Nanobody substitutions against molybdenum cofactor biosynthesis protein MoaB

The target is molybdenum cofactor biosynthesis protein MoaB, from the TACK group.

Target sequence: MPHETPNVEPVFAVLVTSDSRFEALLEGARYEDESGKLAREALGEAGFRVLGPVLLPNDELTIMGVASYIAERGLANSILIVGGTGASPRDVSSDAVEEMCDRLLPGFGEAFRALTREEDVAKSVLTRATAGTLGDAVIFAVPGNPSAVELAVKRIIAPVIRHLLGELNR

Starting nanobody, numbered sequentially along the chain: QVQLVESGGGLVQVGGSLRLSCVVSGSVSILIIMGWYRQAPGKRREMVADILIVGLIDYAGSVKGRFTISRDNAKKTSYLQMNNVKPEDTGVYYCRLFNRKEYWGQGTQVTVSS

This is the structural model for those sequences.
Amino acid sequence: MPHETPNVEPVFAVLVTSDSRFEALLEGARYEDESGKLAREALGEAGFRVLGPVLLPNDELTIMGVASYIAERGLANSILIVGGTGASPRDVSSDAVEEMCDRLLPGFGEAFRALTREEDVAKSVLTRATAGTLGDAVIFAVPGNPSAVELAVKRIIAPVIRHLLGELNR
Amino acid sequence: QVQLVESGGGLVQVGGSLRLSCVVSGSVSILIIMGWYRQAPGKRREMVADILIVGLIDYAGSVKGRFTISRDNAKKTSYLQMNNVKPEDTGVYYCRLFNRKEYWGQGTQVTVSS
């Protein structure tokens, strides 16, 4: 039975934040990106088109600029930022989402922390995972570890993204 | 100070090929998005191609399949390979860099003649 919301096909862009891996990229050195690869695979398995991963430094203005570019150009309508959601001053992805978005979706962070708490209370307390909307696009920021990426994508994002995008296009 | 210097413009016959280069110099260490834009006389500047550092590429529909953007991060250079050019490709081609803010080159003229 079809949903009552408009049918909007999700197109994801994956952004990965890491200063050390970004520096390696600039120097032409090899780096490994397990979380970005997992994010692409999990989203692909759910049937979504996926661009990236795009590797970025932990710099709020850079993250906002790239995410805004992607959303405004219509390259993707769903942006998953992997990393930068912890409590460190260097963790700026959640701050970028909160600053750039028209509206925040506090239910995403609440659901993510609730599910994380079932497995690890400390991780649930320490994460600032968040989501928001920018025009017709949805932007998520999640922790950079593989288990967090898998949880966010499979348990939260994939089940809700089509409905959410439909709501933004009404 | 950041400088973007385009080269490779000139006269090219319809159906021919041309390769533009843009070298970035100055006090910038991060080249996040490099791109090429163009402006025909009397028209607004329009995007031709953008390439992100990891190779995510976006093309204008009018050039897709004919133009190829690439970058060499070690040389801080972007390239625009223009194949099968058409009269409507005539214009001034500008190099663009986004790194926390936007930078533009001076432009290089491309003229397509029959």

All structures and binding effects here are computational predictions, with no experimental measurement behind them.

Design 1. V54I, in the binder's CDR2, scores about the same as the starting design. The valine rests against target L25, whereas the isoleucine only grazes target Y31, P53 and V54. The extra carbon seems to find no snug place to sit, and the starting design remains the current lead.

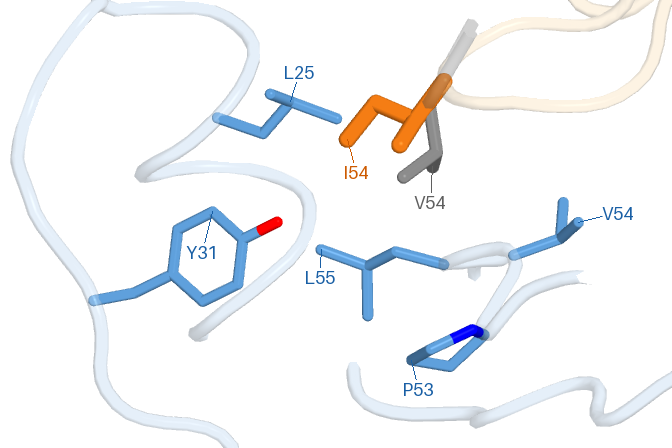
Binder substitution V54I near target L25, Y31, P53 and V54, with the old side chain in gray, the new one in orange and target residues in blue. Here and below, any dashes link polar atoms that lie close in one sampled model; some don't hold up in repeat predictions, and the text doesn't count them.

Design 2. L52I, also in CDR2, is favored by the calculation and becomes the current lead. The leucine lies against target V54 and Y69. The isoleucine keeps Y69 and trades V54 for target I70, while neighboring binder I53 loses touch with target L25. The two side chains are equal in size and similarly hydrophobic, so the gain probably comes from shape: isoleucine branches closer to the backbone, which may suit the helix carrying Y69.

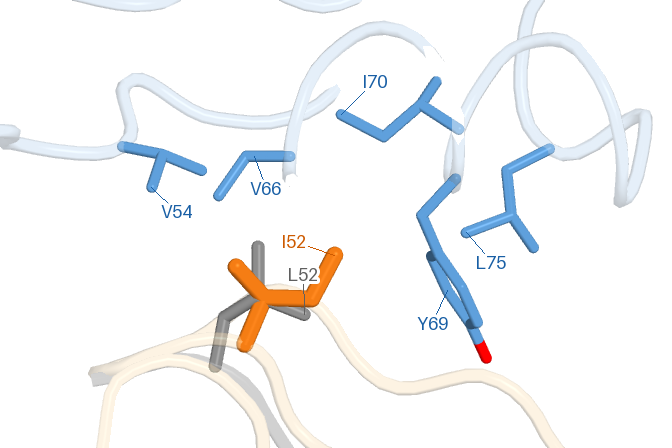
Binder substitution L52I, shown with target V54, V66, Y69 and I70.

Design 3. With I53M in CDR2, the modelled interaction gets stronger. The isoleucine contacts target F22, and the methionine holds that contact while also reaching target V54. A longer, unbranched side chain can plausibly bridge the helix bearing F22 and the strand bearing V54 while keeping the interface nonpolar. M53 joins I52 in the current lead.

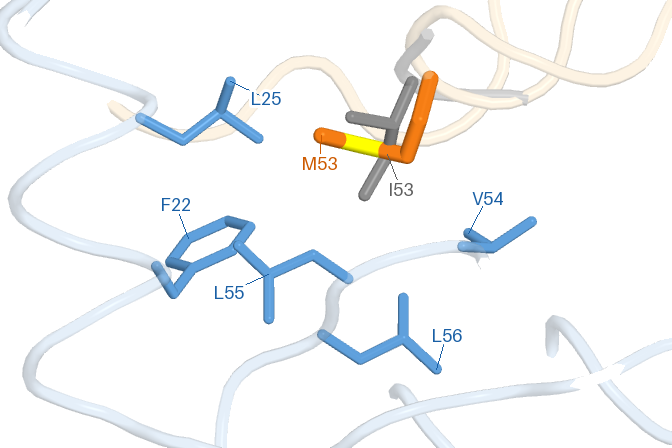
Binder substitution I53M among target F22, L25, V54 and L56.

Design 4. R100K, in CDR3, leaves predicted binding essentially unchanged. The arginine both lies against target D59 and forms a salt bridge with it, and the lysine retains only the salt bridge. This suggests that the positive charge matters more than which side chain delivers it, although no uncharged residue is tested here. The current lead keeps R100.

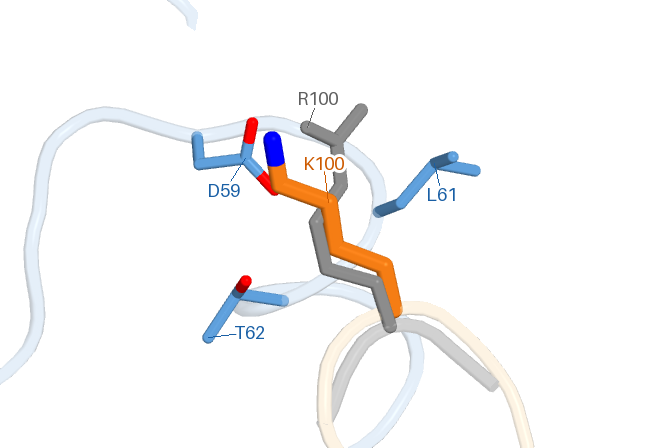
Binder substitution R100K beside target D59, L61 and T62.

Design 5. D58I, in CDR2, gives a poorer predicted binder than the current lead. The aspartate makes a hydrogen bond to target Y69, a salt bridge with target R73 and a contact with target L75. Isoleucine can preserve only the last of these. Target R73 instead pairs with binder D50 and hydrogen-bonds to binder Y37, and binder V54 picks up target L25, but these gains apparently do not repay the loss of the carboxylate. D58 stays.

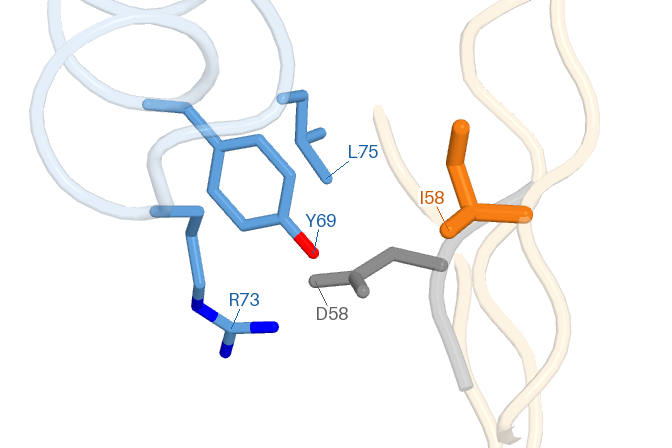
Binder substitution D58I facing target Y69, R73 and L75.

Design 6. F98W, in CDR3, is superior by the score. Both aromatic rings lie over target G65, where the absence of a side chain leaves a flat patch on the helix. With tryptophan in place, binder I52 also meets target V66 and binder R100 meets target L61. The broader ring may cover the glycine more fully and help the surrounding residues settle onto the same helix. W98 is carried into the current lead.

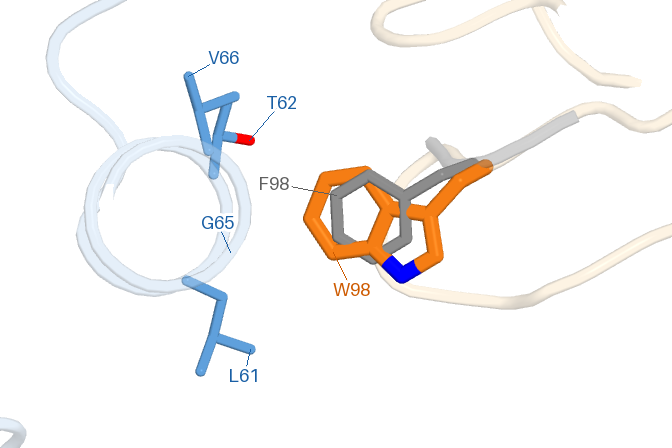
Binder substitution F98W, shown with target L61, T62, G65 and V66.

Design 7. The modelled interaction gets weaker with L56V in CDR2. The leucine nests among target L51, V54, I70 and L75, and of these the shorter valine reaches only V54. Binder I52 gains a contact with target I70, but the hydrophobic hollow is probably left underfilled. The current lead retains L56.

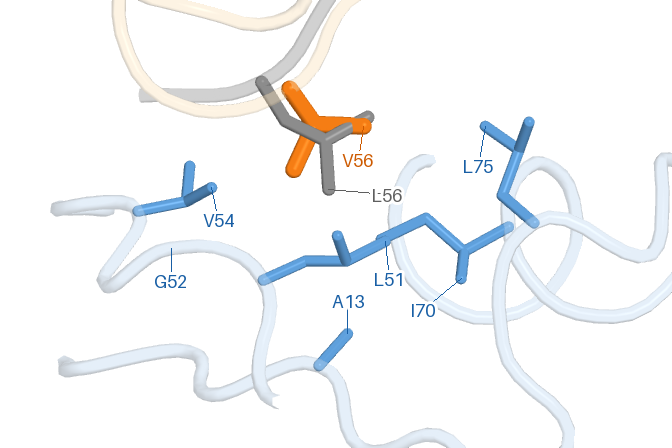
Binder substitution L56V among target L51, V54, I70 and L75.

Design 8. D50Y, in CDR2, is strongly disfavored by the calculation. The aspartate sits against target Y69 and hydrogen-bonds to it. The tyrosine lies against target Y69 and R73 without that bond, and binder D58 loses both its hydrogen bond to Y69 and its salt bridge with R73. A new hydrogen bond from binder Y37 to target Y69 and a contact between binder I52 and target I70 do not compensate. The bulky ring likely disrupts a polar network that a small acid supports, and D50 is kept.

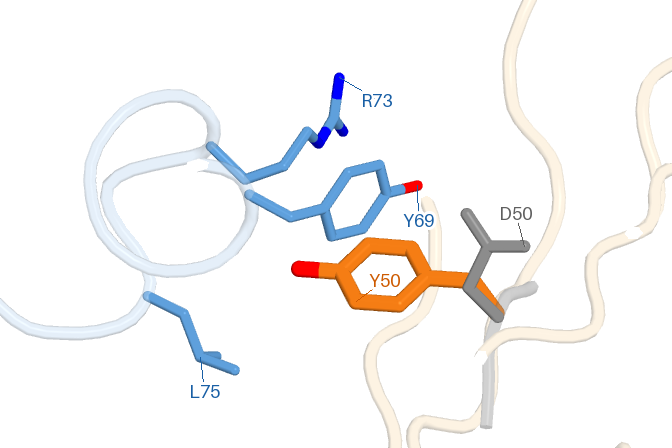
Binder substitution D50Y next to target Y69, R73 and L75.

Design 9. D58P is inferior to the current lead by the score. Like isoleucine, proline touches target L75 but cannot replace the aspartate's bonds to target Y69 and R73. Again R73 engages binder Y37 and D50, and this time it also comes close to the like charge of binder R96, while binder L56 loses target V54. These changes may add to the cost, but the missing carboxylate is the explanation shared with D58I. The proline is dropped.

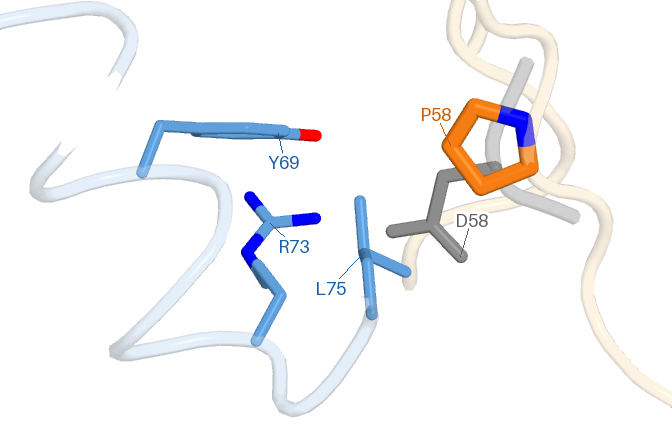
Binder substitution D58P with target Y69, R73 and L75.

Design 10. I52L, which restores the starting residue, makes a much poorer predicted binder. In the current lead, the isoleucine contacts target V66 and Y69, while the leucine contacts Y69 and I70. Reaching I70 is therefore unlikely to be the whole reason for the gain in design 2. Both comparisons favor isoleucine, which suggests that its branching fits this helix face better, now including V66. I52 remains.

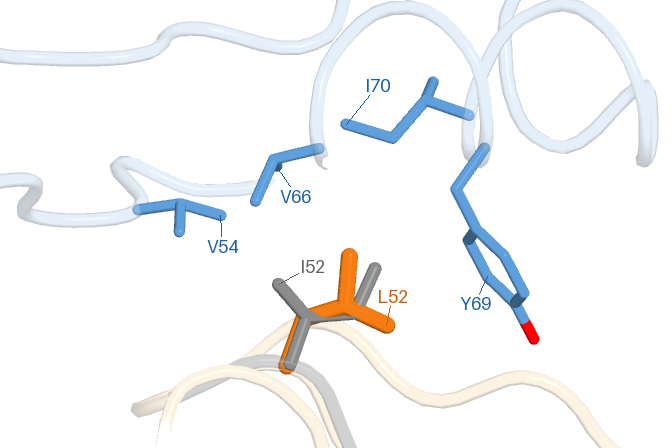
Binder substitution I52L, shown with target V54, V66, Y69 and I70.

Design 11. The calculation disfavors D58H. Histidine is polar, yet it keeps only the contact with target L75 and makes neither of the aspartate's bonds to target Y69 and R73. Once more, R73 pairs with binder D50 and Y37. Since isoleucine, proline and histidine all lose the same interactions, this position seems to need an acidic group, and the current lead keeps D58.

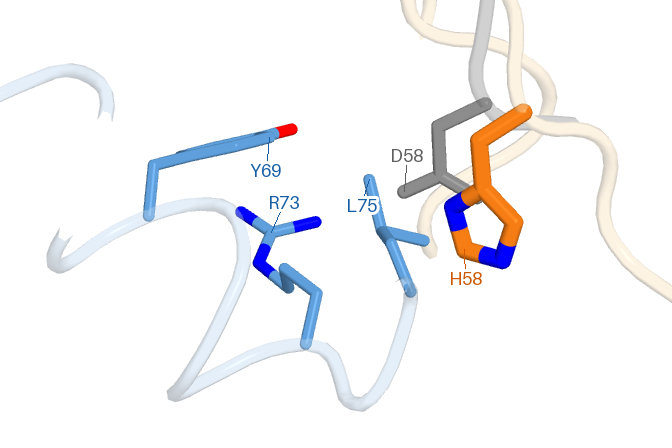
Binder substitution D58H near target Y69, R73 and L75.

Design 12. Y59H, in CDR2, is neither favored nor disfavored by the calculation. Neither the tyrosine nor the histidine makes a lasting contact with the target. Although the position adjoins binder D58, its side chain appears to lie outside the interface. The current lead is unchanged.

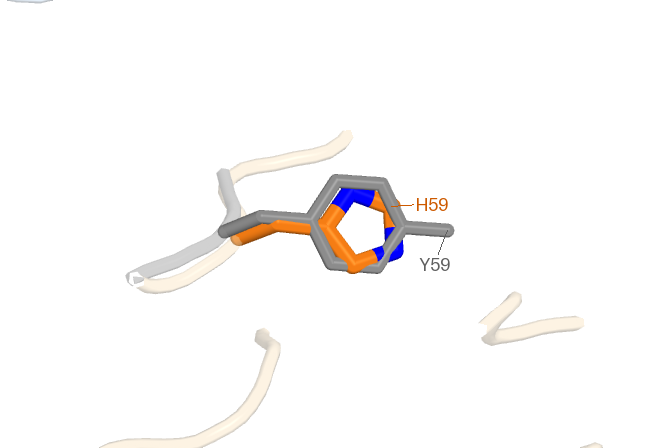
Binder substitution Y59H, with no target residue close enough to be drawn.

Design 13. W98M makes the modelled interaction much weaker. The tryptophan covers target G65, whereas the methionine finds no stable partner on the target. Binder R100 also stops lying against target D59. Taken with the preference for tryptophan over phenylalanine, this suggests that the glycine patch calls for a broad, rigid ring that a flexible hydrophobic chain cannot imitate. W98 is retained.

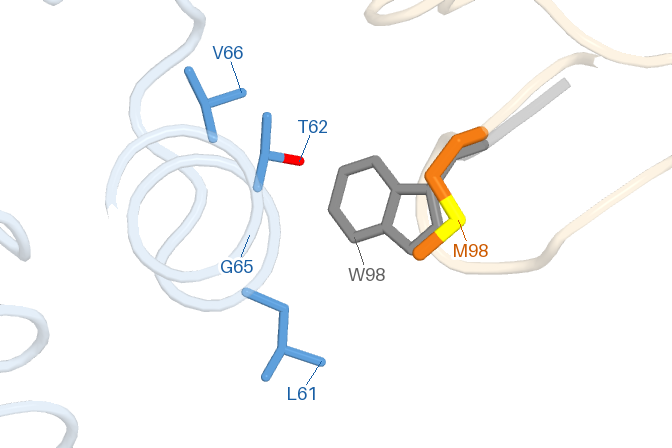
Binder substitution W98M beside target L61, T62, G65 and V66.

Design 14. I33W, in CDR1, is far inferior by the score. The isoleucine touches target Y69, and the tryptophan spreads across target G65, V66 and Y69. Binder W98 gains target T62, while binder R100 loses target L61. The wider contact does not account for the drop. One possibility is that the new ring crowds a stretch of helix already occupied by binder W98 and I52. The current lead keeps I33.

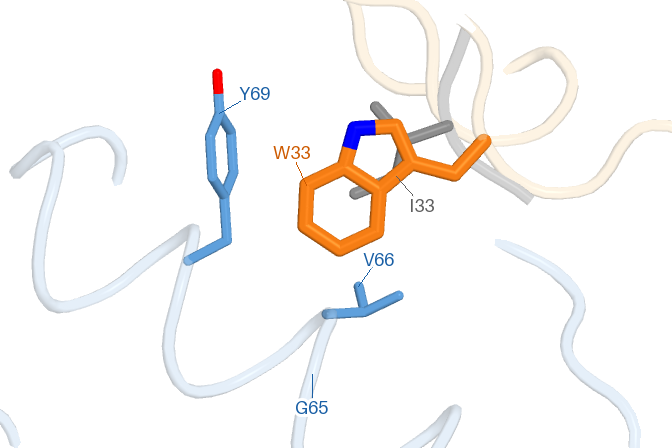
Binder substitution I33W against target G65, V66 and Y69.

Design 15. With M53L, predicted binding is much weaker. Leucine touches target F22 and V54 just as methionine does, so the local contacts do not explain the result. The losses appear elsewhere: binder D58 gives up its hydrogen bond to target Y69, and binder R100 no longer lies against target D59. Methionine has now outscored both isoleucine and leucine, perhaps because an unbranched chain adapts to this site without shifting the rest of the binder. M53 stays.

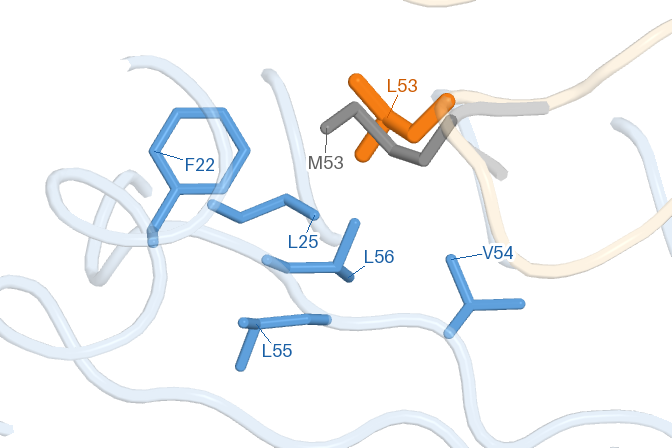
Binder substitution M53L among target F22, L25, V54 and L56.

Design 16. I30D, in CDR1, yields a better predicted binder and becomes the current lead. The aspartate touches target F22 as the isoleucine does, and it forms no salt bridge. The new contacts arise elsewhere: binder M53 and framework residue N73 both reach target L26, and binder D58 now lies against target Y69. An acid beside a phenylalanine offers no obvious direct benefit, so the gain may come from a small adjustment in how the loops sit on the target.

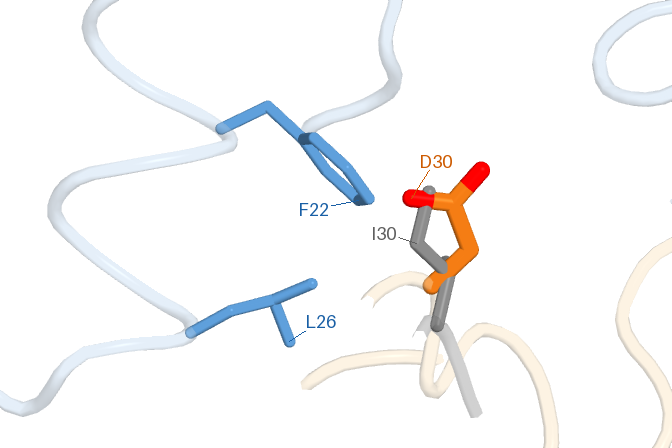
Binder substitution I30D near target F22 and L26.

Design 16 is the best overall. It carries I30D, L52I, I53M and F98W, is far superior to the starting design by the score, and has a confidently predicted interface.

Final sequence: QVQLVESGGGLVQVGGSLRLSCVVSGSVSDLIIMGWYRQAPGKRREMVADIIMVGLIDYAGSVKGRFTISRDNAKKTSYLQMNNVKPEDTGVYYCRLWNRKEYWGQGTQVTVSS

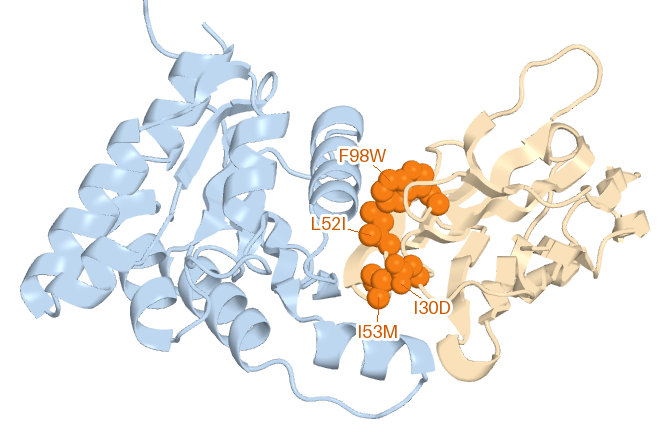
The whole final complex, with the target in pale blue, the binder in pale orange and the side chains that differ from the start as orange spheres.

Against this target, the predictions favor closely fitted hydrophobic side chains in CDR2. Binder position 52 prefers isoleucine against target V66 and Y69. Position 53 prefers a flexible methionine among target F22, L25, L26 and V54, and position 56 prefers leucine to the shorter valine in the hollow formed by target L51, V54, I70 and L75. In CDR3, position 98 does best with a broad aromatic ring over target G65.

The predictions also favor keeping the polar anchors. Binder D50 and D58 both hydrogen-bond to target Y69, and D58 pairs with target R73. At position 100, arginine and lysine serve about equally well opposite target D59. In CDR1, aspartate is preferred to isoleucine at position 30, probably for indirect reasons, while I32 contacts target F22 and T62, and I33 rests on target Y69.

The calculations argue against bulky aromatics at binder positions 33 and 50, losing the acid at 58, leucine at 52, branched side chains at 53, a shorter chain at 56 and a flexible chain in place of the ring at 98. The substitutions tried at binder positions 54 and 59 make little predicted difference. Touching more of the target is not enough to improve the modelled interaction, which appears to depend on each side chain fitting its site without disturbing its neighbors.